# Fitting a minibinder to an ADP-ribosyltransferase domain

A surface that mixes oily and charged side chains asks two things of a binder: cover the nonpolar groups, and leave the polar ones with partners or access to water. This site poses that problem across a short helix, nearby strands and their loops. The target is an ADP-ribosyltransferase domain-containing protein from an unclassified Methanimicrococcus, and the binder has 91 residues.

Target sequence: MIDEKELVGFNALNIDNSIRKSRADRDYVVYRGVKDIDWIENPNVGGTFTEDAFGSFSLDFNRALKYSDPEKPILFQLKLRKGMNALYLDKAENEILCPRKSTYIITKIESFKIENINKRVKIYSIEKI

Starting binder sequence: MDLDEFFKTKEAKKYLSKFKGLTKDDLSYIIIYLAMKIIPKKEGKYETAYFDKSELEDDYKSHGMSREDLKKLAVKYFGISEEDVDLAFSD

Co-folded model of the target and the binder:
């Protein structure tokens, strides 16, 4: 994940411009771990939310998992379709940036009980609208 | 074993003190990922396109853990065979 404050000499307009010029070359499934979903007003299937910041997603599930709460892991799973604006950052986190002010709709909520460790991992499938 | 109960054991405390910078959260992520990678994949529940990589092995090794150290925990506490651990890191 890129911290915009660490982009010395670079600003949000330059990142916006780079994303606008970039399109997914194929369909991808990308992940984002979150600590909680309290910031989503309607966290149900059909619910929508708008992300004011750049959406930082990872192609690697294990990388995304590290941004979740290990006591109650929650991840977003985004279907990034060919032709959508997204910037692939070829860095250690295998990161994809989505445009600021993107609105997503929750299409599926899955809860996976892992009996071996008695943990439940919750995955919210989302799509950009 | 319940992951929360595992962290109450003497062996969990030994791992957290023995391996460089290994926190409870770090070890939790490693175990959760391992369990997620092999259990859902065996049951065919996940789209697997980018699920099989890449830095988990580098992650636990950066703490000085070996795959054998991980296998001991997996077998003893979590019912995950050595073969399944190897499978998780083979692709």
């Amino acid at each position: 994940m890129i911290d915009e404050k660490e982009l010395v000499g670079f600003n949000a307009l330059n990142i916006d411009n780079s994303i606008r010029k970039s399109r997914a070359d194929r369909d991808y499934v990308v992940y984002r771990g979150v600590k909680d979903i309290d910031w989503i007003e309607n966290p149900n299937v059909g619910g929508t939310f708008t992300e004011d910041a750049f959406g930082s997603f990872s192609l690697d599930f294990n990388r995304a998992l590290k941004y979740s709460d290990p006591e109650k892991p929650i991840l977003f799973q985004l279907k990034l379709r060919k032709g959508m604006n997204a910037l692939y950052l070829d860095k250690a986190e295998n990161e994809i940036l989505c445009p600021r002010k993107s609105t997503y709709i929750i299409t599926k909520i899955e809860s996976f009980k892992i009996e071996n460790i008695n943990k439940r991992v919750k995955i919210y499938s989302i799509e950009k609208i | 074993m319940d992951l929360d109960e595992f962290f109450k054991t003497k062996e969990a405390k030994k791992y957290l003190s023995k391996f460089k910078g290994l926190t409870k959260d770090d070890l939790s992520y490693i175990i959760i990922y391992l369990a997620m990678k092999i259990i859902p994949k065996k049951e065919g529940k996940y789209e697997t396109a980018y699920f099989d990589k890449s830095e988990l092995e580098d992650d636990y090794k950066s703490h000085g853990m070996s795959r054998e150290d991980l296998k001991k925990l997996a077998v003893k506490y979590f019912g995950i065979s050595e073969e399944d651990v190897d499978l998780a890191f083979s692709d």

The structures and outcomes that follow are plausible model predictions, untested by experiment.

At the start, the binder's third helix lays Y29, I32, Y33 and M36 across a target surface that includes F61, L65, P70, I114 and V121. The binder's N-terminus runs alongside target residues 116 to 119, and salt bridges lie around the edges. Each design is compared with the baseline, the best sequence up to that point.

## The periphery and the helix face

Design 1 makes the changes K72E and D91N, and is expected to be a weaker binder. Neither original residue keeps a regular contact with the target, yet the model can no longer place the binder reliably. The contacts do not explain this loss.

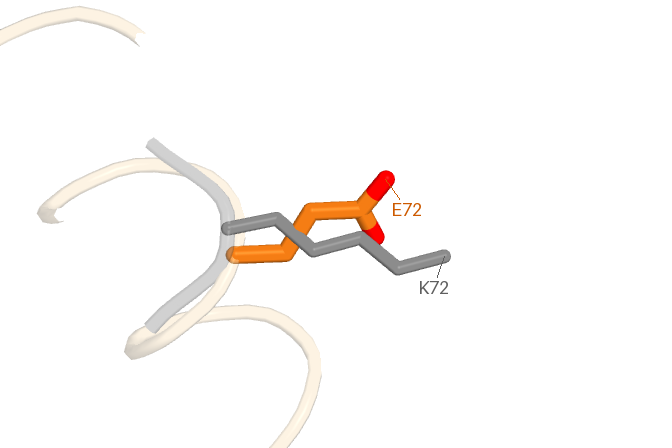
K72E is shown on the baseline pose with no target residue near enough to draw; close-ups use gray for the old side chain, orange for the new and blue for target residues. Only one of the repeated predictions is pictured each time, with dashes for its possible hydrogen bonds; the description keeps to bonds found in a majority of the models.

Design 2 pairs M36F with E47H, for a large predicted loss. Binder M36 lies against the target's F61, I114 and V121, while E47 has no consistent partner. A rigid ring may fit poorly where flexible methionine can bend, but the binding position becomes uncertain and either change could be responsible.

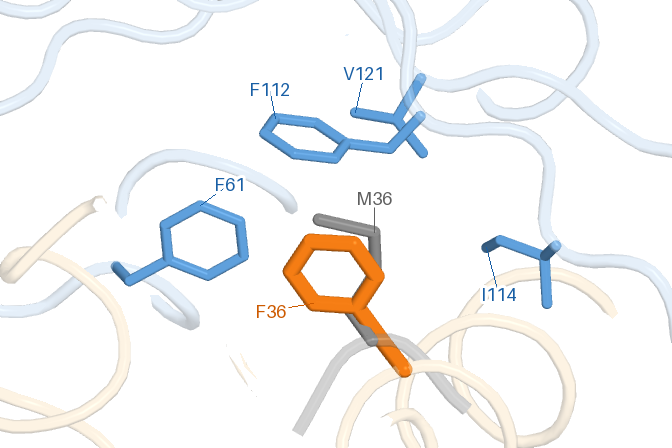
M36F is shown with target F61, F112, I114 and V121.

In design 3, Y46F, Y50K and D59E are computed to be strongly unfavorable, with no dependable placement. In the baseline, Y46 rests on target F112, Y50 grazes target F61, and D59 forms a salt bridge with target K66. Removing a hydroxyl, replacing a ring with a charge and lengthening an acid could each disturb these contacts.

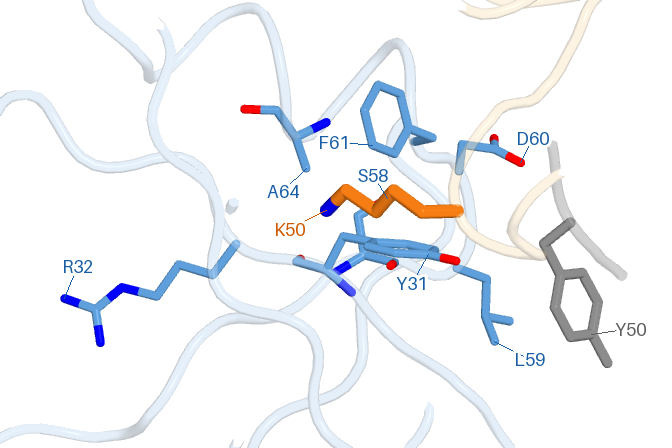
Y50K is overlaid on the baseline pose near target residues including L59, D60 and F61.

Design 4 combines Y33R, I39Y and F51Q, which are expected to hurt. Binder Y33 and F51 both cover target F61, with Y33 also reaching target N62, and I39 only brushes target I114. Swapping the two rings for polar groups plausibly leaves F61 poorly covered, although the modelled complex is too uncertain to show it.

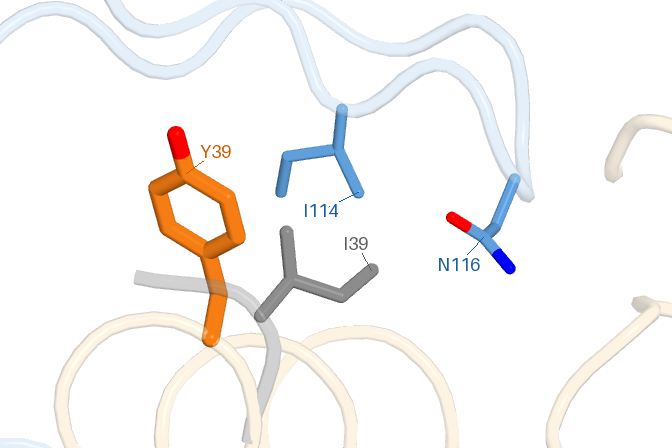
I39Y is overlaid on the baseline pose beside target I114 and N116.

Design 5 introduces T48E and I80F, and the result is a predicted gain. Binder position 48 has no lasting target contact with either side chain. At 80, isoleucine scarcely reaches target N116, whereas phenylalanine settles against it. The broader ring is the more visible explanation, though the changes are not tested apart. Both enter the baseline.

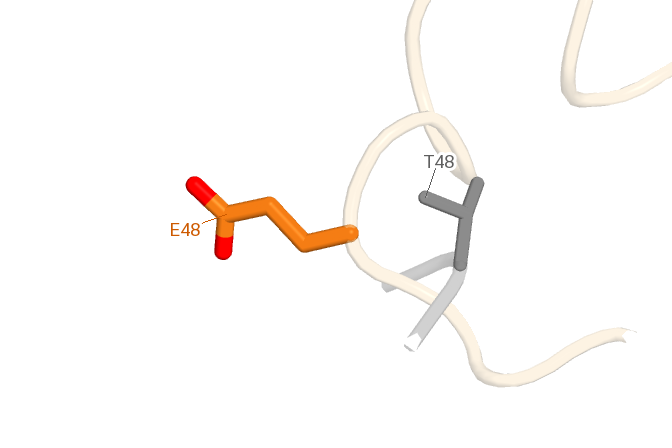
T48E is shown with no target residue near enough to draw.

## Positions 29 and 33 and their surroundings

Design 6 carries Y29R and Y33R, and is expected to be a much weaker binder, with no reliable orientation. Binder Y29 lies against the target's L65, K66 and P70 and hydrogen-bonds to the backbone of K66 and S68, while Y33 now contacts only target N62. Two arginines remove flat aromatic surface and bring positive charge near the target's lysine, both plausible costs.

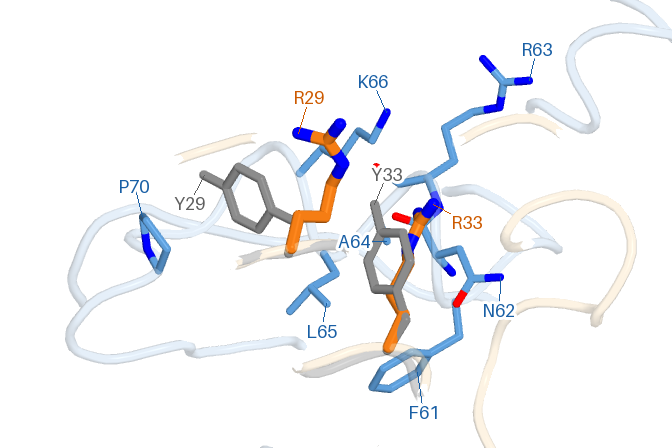
Y29R and Y33R are overlaid on the baseline pose near target F61, N62, L65, K66 and P70.

With Y29F and F80I, design 7 shows a large predicted loss and an uncertain placement. Phenylalanine at 29 lacks the hydroxyl that lets tyrosine bond to the target backbone, and position 80 reverts to the residue that hardly reached target N116. Because both features go together, this does not establish that the hydroxyl is needed.

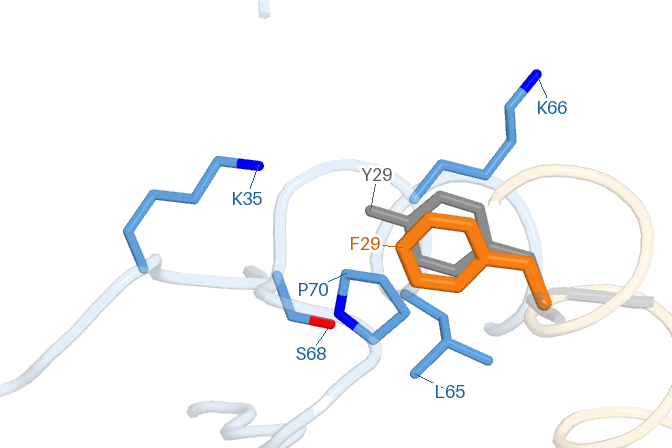
Y29F is shown with target residues including L65, K66, S68 and P70.

Design 8 uses Y29W and Y33F, a combination computed to be favorable. W29 gives up the backbone hydrogen bonds but keeps the target's L65, K66 and P70 and extends to D69 and P73. F33 adds target L65 and K66 to its contact with N62. Binder S28 now meets target P70 and binder P40 meets target F112, while binder I32 leaves target L65.

Proline rings and the hydrocarbon stem of lysine make good partners for aromatic faces, so wider coverage probably outweighs the lost hydrogen bonds. Both changes are carried forward.

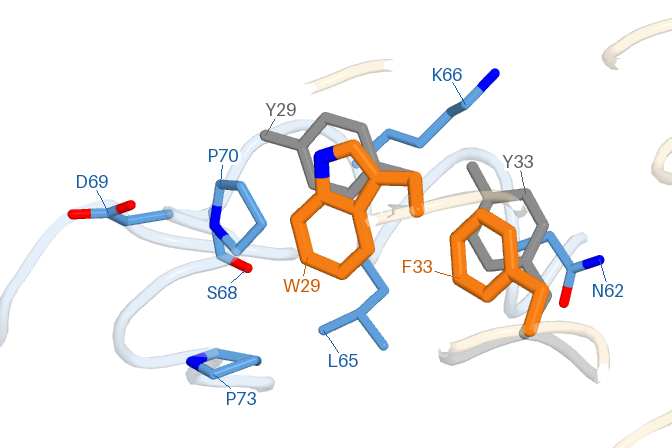
Y29W and Y33F are shown with target N62, L65, K66, S68, D69, P70 and P73.

## Helix 3 and the flanking loops

In design 9, D25G, L56P and F78M are expected to hurt badly, and the model finds no convincing placement. Binder D25 rests against target P70, and F78 covers target I117 while its backbone bonds to target N116. L56 has no regular target partner, but proline there could disrupt helix 4. Lost surface and a disturbed fold are both possible causes.

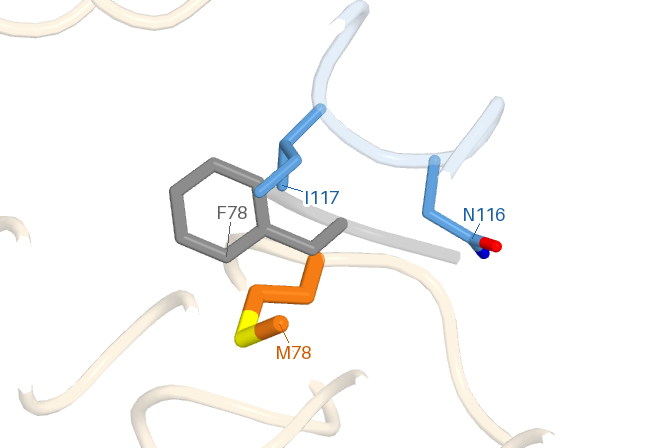
F78M is overlaid on the baseline pose beside target N116 and I117.

Design 10 makes S28I and F51N, giving a large predicted loss and an unresolved binding position. The small S28 already meets target P70, so a branched isoleucine may crowd it. F51 now only skims target N62, and asparagine might instead cost nonpolar packing within the binder. The two effects cannot be separated.

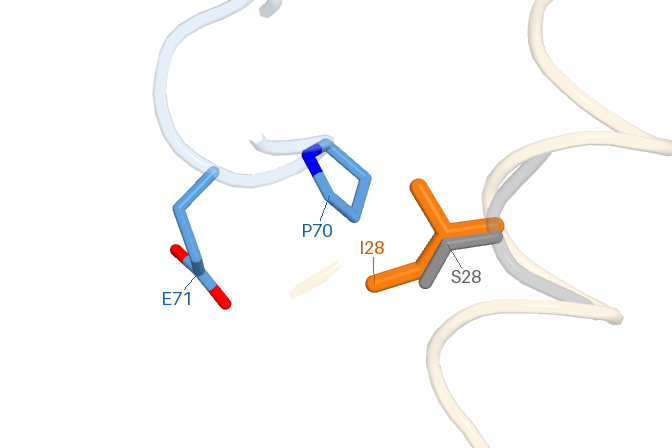
S28I is overlaid on the baseline pose beside target P70 and E71.

D2L and M36I, in design 11, are computed to be strongly unfavorable. Leucine at 2 still touches target N118 but cannot make aspartate's side-chain hydrogen bond. M36 reaches the target's F61, F112 and V121, whereas the shorter, branched isoleucine meets only I114. Also gone are the backbone bond from binder L3 to target I117 and the salt bridges from binder D4 and K24 to target K119 and E71, respectively. Both the center and the edge appear to suffer.

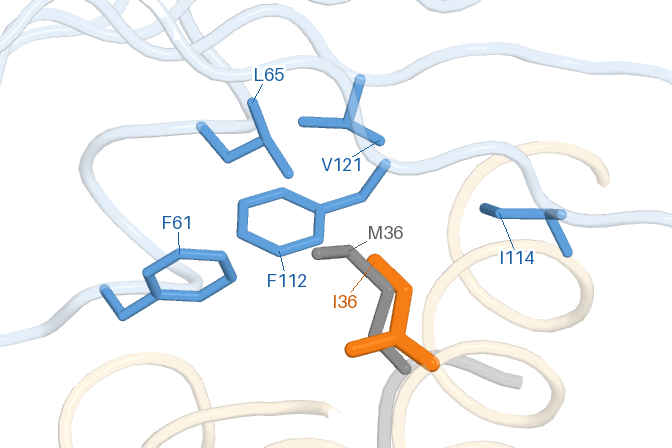
M36I is shown with target F61, L65, F112, I114 and V121.

Design 12 brings together D2S, F33S and F80Q, and is expected to bind far more weakly. The replaced residues hydrogen-bond to target N118, cover target N62, L65 and K66, and rest on target N116, respectively. Serine is too small to reproduce the surface of F33, and glutamine lacks the broad face of F80. These are likely costs, though no trustworthy complex emerges to confirm them.

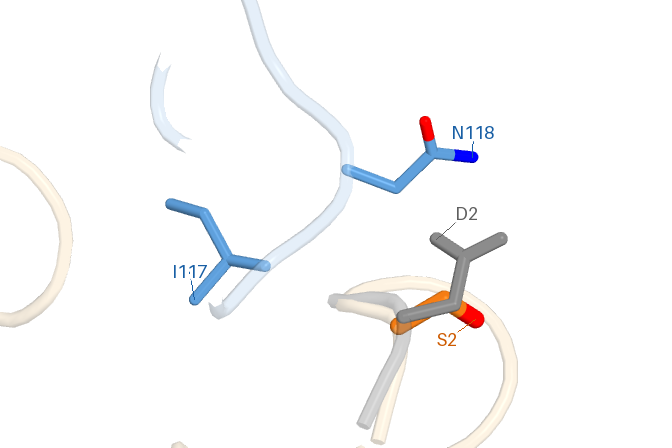
D2S is overlaid on the baseline pose beside target I117 and N118.

Design 13 contains A35G, K45R and F51M, which together are expected to help. A35 sits against target I114, while glycine only grazes I114 and F112. M51 makes fuller contact with target N62 than phenylalanine did, and position 45 has no consistent partner before or after. Binder I32 gains target I114, and binder E55 gains target N62.

Removing a methyl group and adding a flexible side chain may let the surfaces settle together, although no single change can be credited. All three join the baseline.

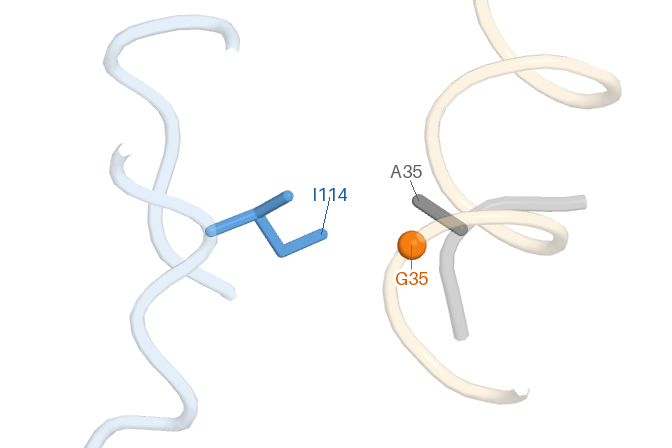
A35G is shown beside target I114.

## The hydrophobic center and the N-terminal edge

Design 14, with I32L, Y50K and F78Y, yields a large predicted loss. I32 spans target P70 and I114, but leucine shifts to target I117, K119 and V121. K50 keeps tyrosine's contacts with target F61 and F112, reaches I123 and forms a salt bridge with E110. Y78 preserves the contacts of F78.

Binder M51 and E55 also gain contacts around target F61, but binder D2 loses target N118 and binder L3 loses its backbone bond. New contacts, even a salt bridge, need not compensate for a rearranged interface.

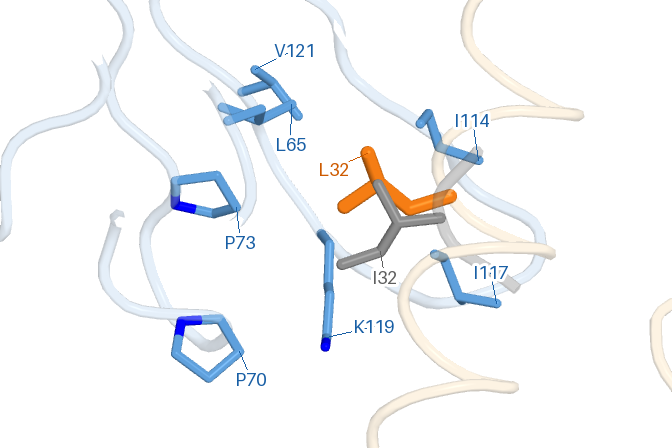
I32L is shown with target residues including P70, I114, I117, K119 and V121.

The changes in design 15, D2N and M36L, are computed to be unfavorable. Leucine retains methionine's target partners, F61, F112, I114 and V121. Asparagine at 2 loses the hydrogen bond to target N118 and only brushes that loop, and the L3 backbone bond and the D4 and K24 salt bridges disappear. The contacts point toward position 2, though leucine may fit less well than its partners suggest.

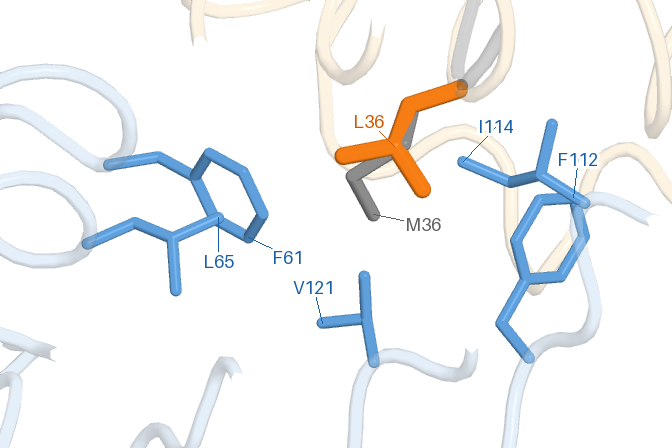
M36L is shown with target F61, L65, F112, I114 and V121.

Design 16 makes W29F and I31P, and its predicted binding is about unchanged, so the baseline stays. F29 keeps the target's L65, K66 and P70 but gives up D69 and P73, and proline at 31 still meets target I117. Binder D26 gains a salt bridge with target K66, binder I32 picks up target P73, and binder R45 reaches target F112.

These gains may offset both the smaller ring and the loss of D2's contacts and L3's backbone bond. In this setting, then, neither a hydroxyl at 29 nor those N-terminal bonds are indispensable.

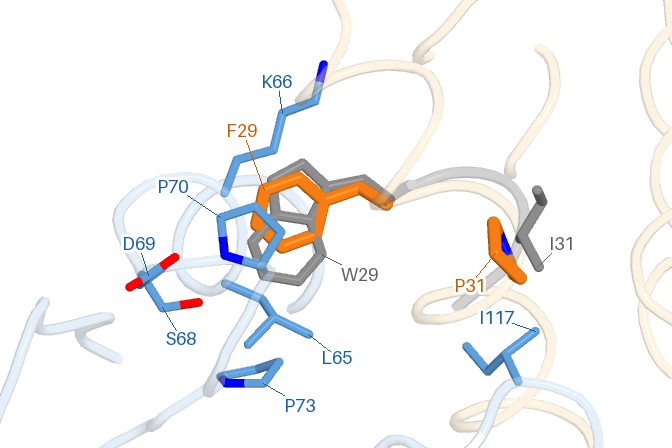
W29F and I31P are shown with target residues including L65, K66, P70, P73 and I117.

For design 17, I31E and F80L are expected to hurt substantially. Glutamate still touches target I117, but sets a charge against a nonpolar side chain, unlike isoleucine or proline. Leucine at 80 only just reaches target N116, much as isoleucine did. D2's contacts and L3's backbone bond are lost, and new contacts from binder W29 to target S68 and binder E55 to target N62 apparently do not compensate.

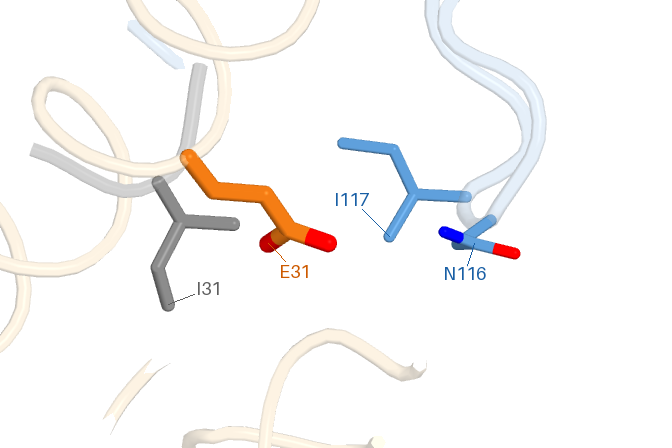
I31E is shown beside target N116 and I117.

Design 18 couples D4E with G35K and is expected to be a far weaker binder, with no dependable placement. Binder D4 forms a salt bridge with target K119 but also lies near the like-charged target E71, a balance that a longer acid could upset. G35 sits close to target F112 and I114, where a long, charged lysine probably has little room.

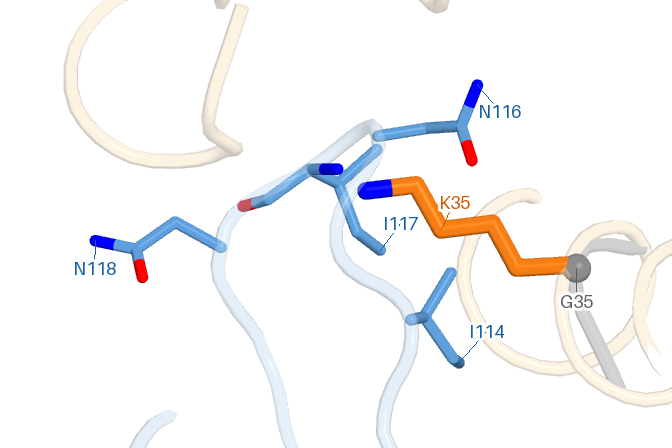
G35K is overlaid on the baseline pose near target I114, N116, I117 and N118.

In design 19, D2V and L3N produce a large predicted loss. D2 hydrogen-bonds to target N118, and L3 lies against target I117 and K119 while bonding to the I117 backbone. Neither replacement holds on to the target. The D4 and K24 salt bridges and binder D25's contact with target P70 also go, although binder W29 gains target S68. Exchanging the polar and nonpolar roles of these neighbors seems to release the whole edge.

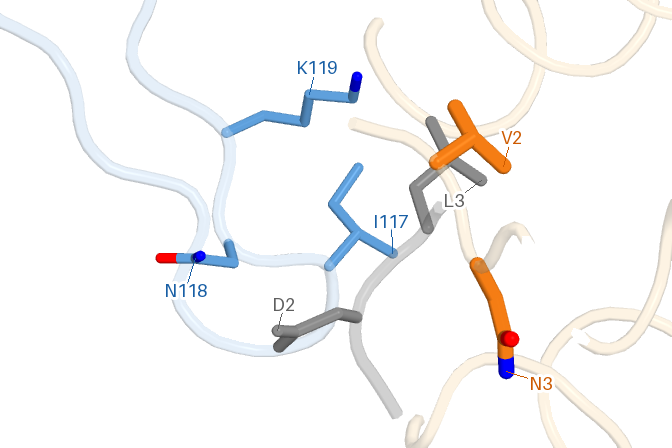
L3N and D2V are shown with target I117, N118 and K119.

## The complete interface

The best design overall is design 13, which carries Y29W, Y33F, A35G, K45R, T48E, F51M and I80F. It is expected to be a much stronger binder than the starting sequence, and its interface is modelled with confidence.

Final binder sequence: MDLDEFFKTKEAKKYLSKFKGLTKDDLSWIIIFLGMKIIPKKEGRYEEAYMDKSELEDDYKSHGMSREDLKKLAVKYFGFSEEDVDLAFSD

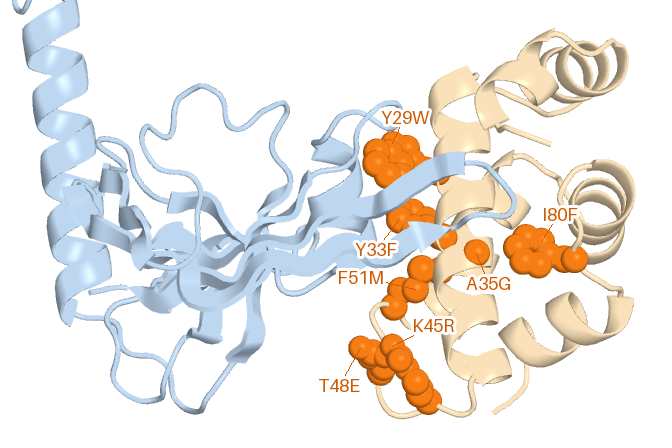
The final complex is shown with the target in pale blue, the binder in pale orange and the side chains that differ from the start as orange spheres.

The predictions favor a largely nonpolar face on binder helix 3, though each preference is inferred from changes made in combination. Position 29 suits an aromatic ring over the target's L65, K66 and P70, with tryptophan reaching furthest, and position 33 suits phenylalanine against target N62, L65 and K66. Flexible methionine at 36 fits among target F61, F112, I114 and V121. Beside it, the model favors isoleucine at 32, an uncharged, nonpolar residue at 31, and small residues at 28 and 35.

In the loops, the preferred arrangement has Y50 over target F61 and F112, M51 against target N62, and F78 and F80 against target I117 and N116. At the edge, it keeps D2 bonded to target N118 and L3 against target I117, with salt bridges from binder D4, K24 and D59 to target K119, E71 and K66, respectively.

The predictions argue against adding charge to the helix's contact face, crowding its small positions, stripping away its rings, or loosening the N-terminus without a gain elsewhere. They favor designs that cover the target's nonpolar surface closely while keeping the polar partners around it within reach.